# Antibody Fv mutations against a PEPxxWA-CTERM protein

The target is the PEPxxWA-CTERM sorting domain-containing protein of Sphingomonas aliaeris.

Target sequence: MKMMNKALLGAAVAVSALSAATPALATVYVVNRTIGGASVIGTITTDSTIGVIREGNITDFSLTFDGSAGPLTANKATGTTIVVGSALVASATEMTFDYSSSENGLILGMNDFSAFLCSVSVDISCTGGDKGVTQIIYNNAAFIQPLTGVQAFATVATAAVPEPATWGMMIAGFGVMGAALRTRRRTMKVAFG

Starting Fv, numbered sequentially along each chain: VH: EVQLVQSGGGLVQPGRSLRLSCTASGFTSRNYSESWVRQAPGKGLEWVGFILNLLRRTTTEYAASVKGRFTISRDDSKSIAYLQMNSLKTEDTAVYYCTRYENYITYWGQGTLVTVSS VL: DVVMTQSPLSLPVTPGEPASISCRSSQSYLNSDGDSLLDWYLQKPGQSPQLLIYLESNRFSGVPDRFSGSGSGTDFTLKISRVEAEDVGVYYCMQGTFYKPPTFGPGTKVDIK

The two are predicted to dock like this:
């Protein structure tokens, strides 16, 4: 009985190796926008889907909104992600939004709407009046940029995390503790929680 | 040509329920920001509740005095907002207004009297 | 939460004289042009509130030019250059955005002396 318990503990060690899940692909896009006196700078992280980006394809974001009242930061864990329709499209080099489309919108920002980025097609508005725009809401003010057609929204900061499986296998080969400590600080490990 | 037309209201006893309706017409935006505001006899305007639709996501917020008793809902196909008022108290006696914010303008319904009295 | 105050709470007036009402908010909401999202309403006896001023200083359609709004930061003023008998009622300031609920001042009752 006691040796069978040690074998079960050995199986628990094997379960620990299985819990080192295959890293999912992630692609990071940079947002850098200034509209009037407000800016939004940061990243949108996807599951590396090429083509139409739905809300579920956005795995994280980290945005800093800045202006006269100083920086405000939002991310997916503490913020709001809304994607409506099919106008948000990712390629290997950029993410685009079609402002001349219909029934499309995007919001990334704080849960209390103190700061957020909103892009909408010609038939939807972010805050009541303006359609076919990108808006930065910052410190309860709206900063509005009218746009038409398909426009670049964000650009790839780096290639899709090009070797998450390769990095995972090399890290596993060296040993778990050093690699695990470094990977604990990345949002990619949150996806396996 | 924009309008908010209210219906419902009346006299009810404490502990009972009532539903108010607000029909919106002439508004162009599919997103909406709508509130219920009440005014007790001889008192000021008091915000009661808020329903926000932003990119097809709906959120609600309520004043502490009504939270858990009042519920805002909407039939978006008919543009009708509802205020469901449960467990009514005498201090809920007021004229109830629906409002809608669009393009920096707050539009008001005509008001509906609710009297809660034993 | 935004707290709104008004001064005075009661304002007896003589027809033909100017009147002034102050409003203060704990926080100023702005549009992208820097205009405060502050409205003024008049509620005449037995009626619903009527919009007078929006975006701090813009007169709503049909509002007489004797009404004017101004402000700086979190302090706002409604002025009536010559009060008329039809101006009797309660004046409210209100602040709100599309994404946040409105908040109201306590009201200023304007009456003929």

All structures and mutation effects described here are computed predictions, not experimental measurements.

## 1. VL F98L and VL Y99L

These CDR-L3 mutations leave predicted affinity about the same, and the starting Fv remains the working design. VL L98 keeps the contact with target T127 but loses G128. VL L99 still lies against target F113, F116 and T127, though no longer I137. Leucine appears to supply enough nonpolar surface to stand in for the aromatic rings, without offering an advantage.

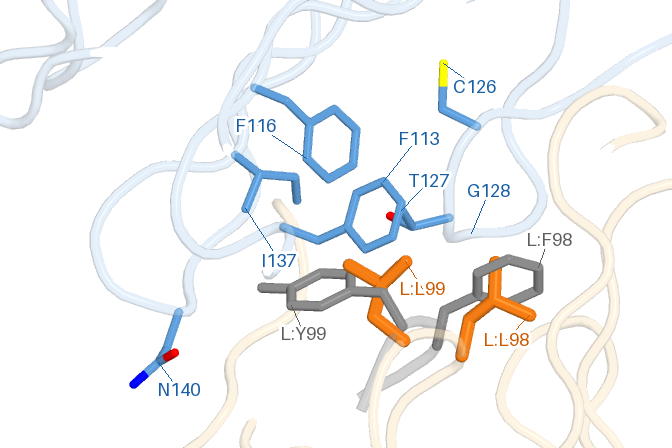
VL F98L and Y99L near target F113, F116, T127, G128 and I137, with old side chains gray, new ones orange and target residues blue. In every panel, a dashed line is a polar contact in that particular model; the discussion ignores those that don't recur across predictions.

## 2. VH S29E

With VH S29E in CDR-H1, predicted affinity increases greatly, and the variant becomes the working design. The serine only grazes target S125 and G128, whereas the longer, negatively charged glutamate hydrogen-bonds to S125 and forms a salt bridge with K131. The Fv also settles differently, giving VH R30 a salt bridge to target D123. Reaching the lysine with a complementary charge is a likely source of the gain.

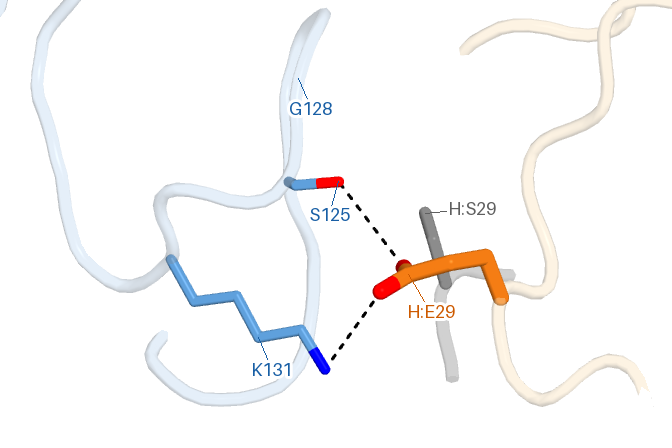
VH S29E with target S125, G128 and K131.

## 3. VH N31D and VH Y101R

The variant combining VH N31D in CDR-H1 with VH Y101R in CDR-H3 scores above the working design and replaces it. VH D31 gives up the asparagine's hydrogen bond to the target S125 backbone, and VH R101 loses the tyrosine's faint contact with target T127, so local contacts do not explain the gain. As the Fv repositions, VL Q27 meets target N140 and VL S32 hydrogen-bonds to target D130, while VH E29 loses its bond to S125 and VH R30 its bridge to D123. Neither mutation can be credited alone.

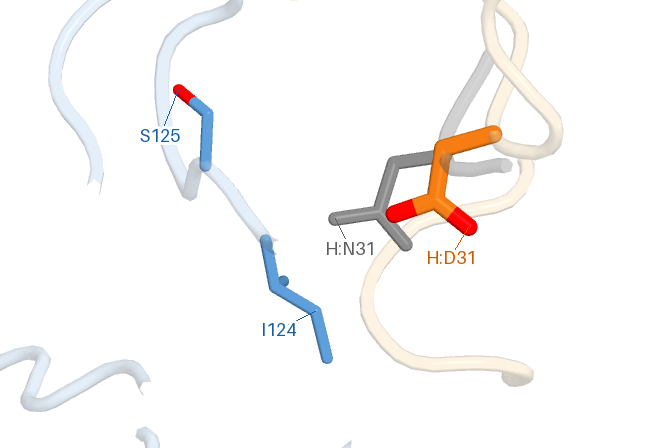
VH N31D with target I124 and S125.

## 4. VH Y104D

Predicted affinity is essentially unchanged by VH Y104D in CDR-H3, and the mutation is not kept. The tyrosine merely brushes target G129, and the aspartate has no lasting partner. Tolerance of such different side chains suggests that this position contributes little to the interface.

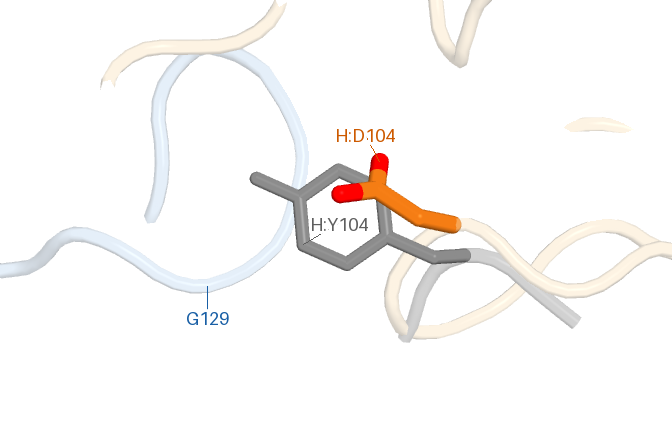
VH Y104D with target G129.

## 5. VH L54I and VL E56A

Together, VH L54I in CDR-H2 and VL E56A in CDR-L2 are expected to help, and both enter the working design. The isoleucine covers the same nonpolar target residues as the leucine: I107, F113 and C126. VL position 56 stays out of regular contact with the target. A change in orientation brings VH L55 against target I124 and lets VL Q27 hydrogen-bond to N140, although VL K100 loses contact with F113 and N140. Isoleucine's branching may improve the fit, but its effect cannot be separated from removal of the VL charge.

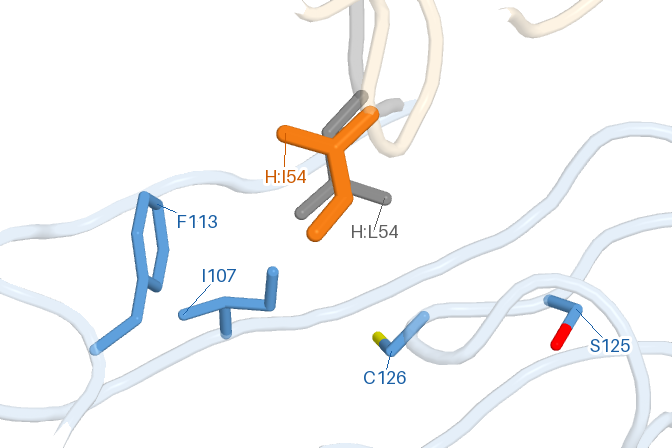
VH L54I with target I107, F113, S125 and C126.

## 6. VH L55R and VL L30M

Predicted affinity decreases sharply with VH L55R in CDR-H2 and VL L30M in CDR-L1, so both are discarded. The variant cannot be placed reliably on the target, leaving its contacts unknown. In the working design, VH L55 nestles among target I82, G105, L106, I107, I124 and C126, while VL L30 touches A141 and makes backbone hydrogen bonds with N140 and A142. Forcing a large, charged arginine into the nonpolar VH site is a plausible cause, though the methionine may contribute.

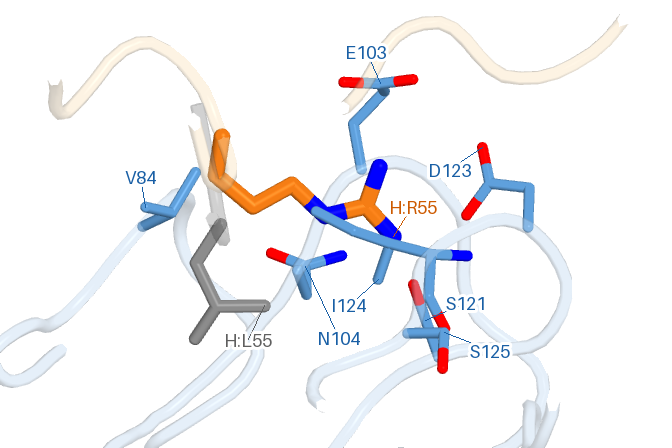
VH L55R, laid onto the earlier design's pose, with target V84, E103, N104, D123, I124 and S125.

## 7. VL L30K

The CDR-L1 mutation VL L30K scores level with the working design, which stays as it is. Lysine preserves the contact with target A141 and the backbone hydrogen bonds to N140 and A142. Because those bonds use main-chain atoms, side-chain identity probably matters little here. This tolerance points toward VH L55R as the main problem in trial 6, without proving it.

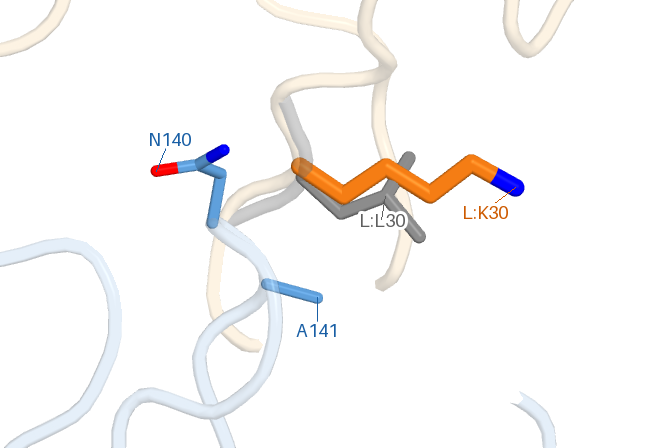
VL L30K with target N140 and A141.

## 8. VH L55W and VL Y99N

Pairing VH L55W in CDR-H2 with VL Y99N in CDR-L3 is expected to hurt severely, and neither is retained. The tryptophan keeps most of the leucine's contacts, extends to target V84, C118 and V120, and hydrogen-bonds to the S125 backbone. However, the Fv moves, separating VH I54 from target I107 and VH R56 from E103 and I124. VL N99 trades the tyrosine's packing against target F113, F116, T127 and I137 for a hydrogen bond to the F113 backbone. Excess bulk at VH 55, lost nonpolar surface at VL 99, or both could account for the drop.

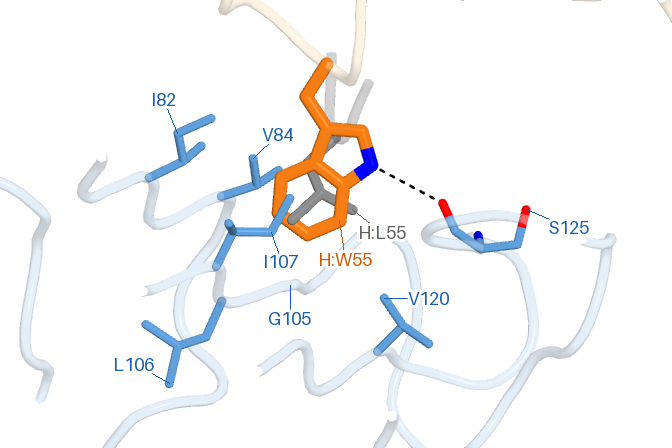
VH L55W with target I82, V84, G105, L106, I107, V120 and S125.

## 9. VH E29M and VL S32A

With VH E29M in CDR-H1 and VL S32A in CDR-L1, the variant scores far below the working design and is set aside. Uncharged methionine cannot form the salt bridge to target K131, and alanine lacks the hydroxyl for a side-chain hydrogen bond to target D130. The Fv adopts a different binding arrangement, with VL A32 leaving target I144 for S68, Y138, N139 and F143. The lost polar interactions may help hold the original orientation, but their separate roles are unresolved.

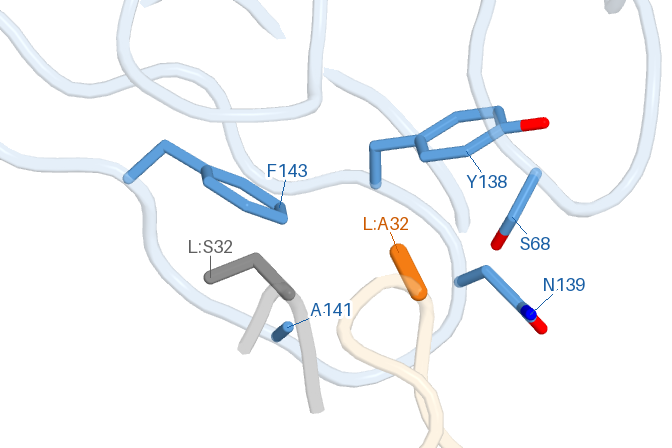
VL S32A, with the old binder laid onto the new pose, near target S68, Y138, N139, A141 and F143.

## 10. VH R57Y and VL Y29S

Predicted affinity decreases with VH R57Y in CDR-H2 and VL Y29S in CDR-L1, and the working design stands. VH Y57 keeps target I82 and adds contacts with T80 and F113, but forfeits the salt bridge to target E55. The small VL S29 hardly reaches target N140, against which the tyrosine rests. The new aromatic contacts apparently fail to offset the lost charge pair, the reduced VL packing, or both.

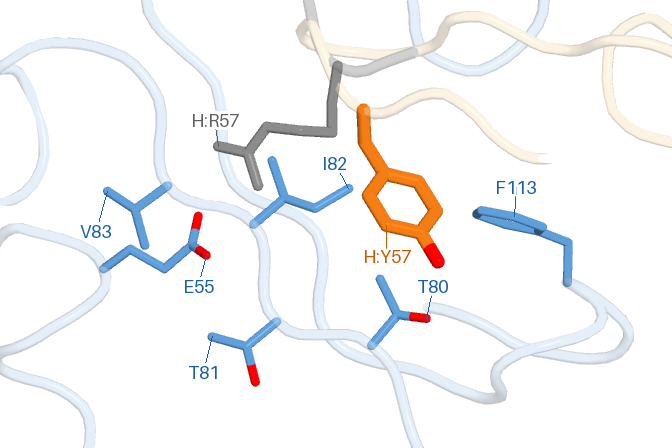
VH R57Y with target E55, T80, I82 and F113.

## 11. VH E29D and VH R56I

A large decrease in predicted affinity follows VH E29D in CDR-H1 and VH R56I in CDR-H2, so neither is adopted. The aspartate still bridges to target K131. The isoleucine touches target V84 but loses the arginine's salt bridge to E103 and its contact with I124. VH R56I is therefore the likelier cause, although the shorter acid could also contribute to the altered placement of the Fv.

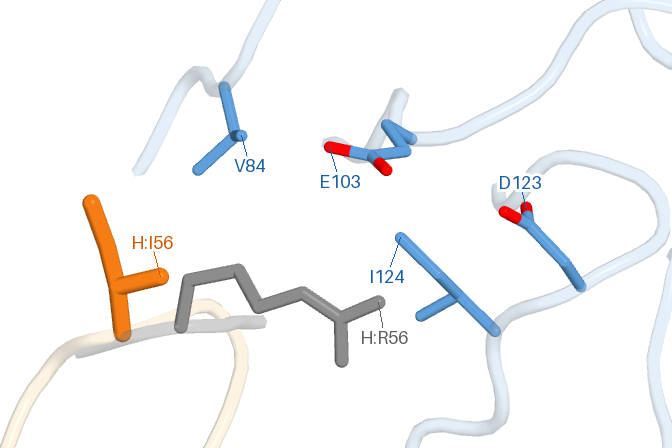
VH R56I with target V84, E103, D123 and I124.

## 12. VH E29F and VH R56G

Changing the same positions to VH E29F and VH R56G is expected to hurt greatly, and the working design is unchanged. Neither new residue holds a contact with the target, so their salt bridges to K131 and E103 disappear. VH D31 takes over the pairing with K131, but VH I54 and L55 slip away from target C126. The substitute bridge does not rescue the variant, consistent with a need for the original charges.

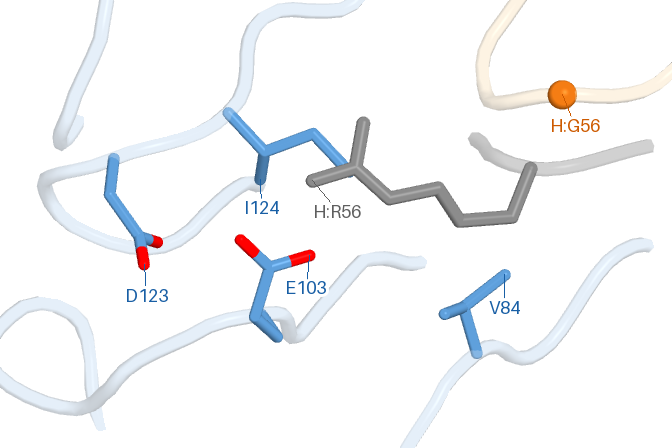
VH R56G with target V84, E103, D123 and I124.

## 13. VH E102D

Shortening the CDR-H3 acid with VH E102D has no clear effect on predicted affinity and is not carried forward. The Fv's placement changes somewhat, but neither side chain engages the target persistently. A neutral result fits a charge-preserving change outside the contact surface.

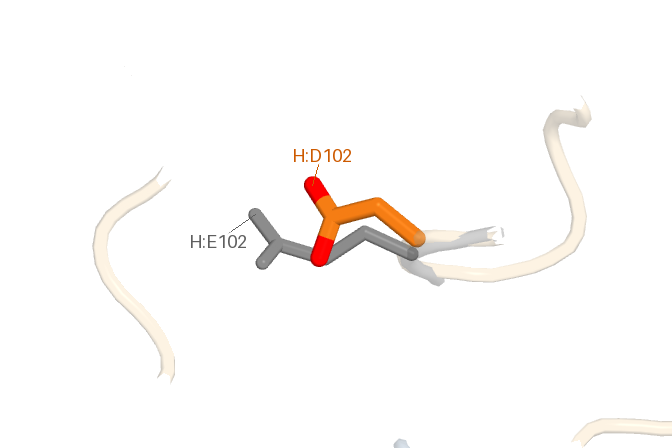
VH E102D, with no target residue close enough to be drawn.

## 14. VH D31S and VL F98I

The combination of VH D31S in CDR-H1 and VL F98I in CDR-L3 scores below the working design and is dropped. VH S31 restores a hydrogen bond to the target S125 backbone. VL I98 keeps target T127 but loses G128, a loss tolerated in trial 1. The decrease may instead reflect the accompanying movement, which draws VH L55 away from target I124 and C126, and VH R56 away from I124. Which mutation drives this is unclear.

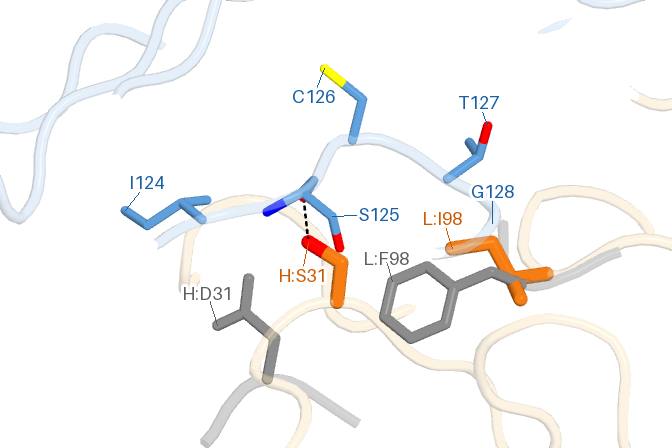
VH D31S and VL F98I with target I124, S125, C126, T127 and G128.

## Final design and target preferences

The best design is the one from trial 5, carrying VH S29E, N31D, L54I and Y101R with VL E56A. Its interface is confidently modelled, and its predicted affinity is far above that of the starting Fv.

Final sequence: VH: EVQLVQSGGGLVQPGRSLRLSCTASGFTERDYSESWVRQAPGKGLEWVGFILNILRRTTTEYAASVKGRFTISRDDSKSIAYLQMNSLKTEDTAVYYCTRRENYITYWGQGTLVTVSS VL: DVVMTQSPLSLPVTPGEPASISCRSSQSYLNSDGDSLLDWYLQKPGQSPQLLIYLASNRFSGVPDRFSGSGSGTDFTLKISRVEAEDVGVYYCMQGTFYKPPTFGPGTKVDIK

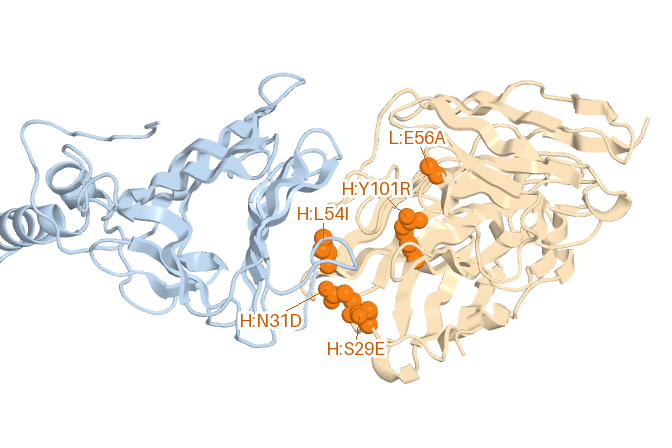
The final complex, with the target pale blue, the binder pale orange and side chains that differ from the start as orange spheres.

The predictions favor a nonpolar core flanked by complementary charges. Medium-sized aliphatic residues at VH 54 and 55 suit the target surface around I82, I107, F113, I124 and C126. VL 99 favors a hydrophobic side chain against target F113 and F116, with tyrosine or leucine acceptable. Glutamate at VH 29, facing target K131, is the only mutation that gives a gain on its own. Arginines at VH 30 and 56 pair with target E103, and VH R57 pairs with target E55. CDR-L1 adds VL Y29 against target N140, backbone bonds from VL 30, and a hydrogen bond from VL S32 to target D130.

Although the unfavorable variants all carry paired mutations, they argue against charged or bulky residues at VH 55, a small polar residue at VL 99, and loss of charge at VH 29, 56 or 57. VL 30, VH 102 and VH 104 tolerate the single changes tested but gain nothing from them. The predictions do not favor adding hydrogen bonds or packing at the expense of the core and its surrounding salt bridges.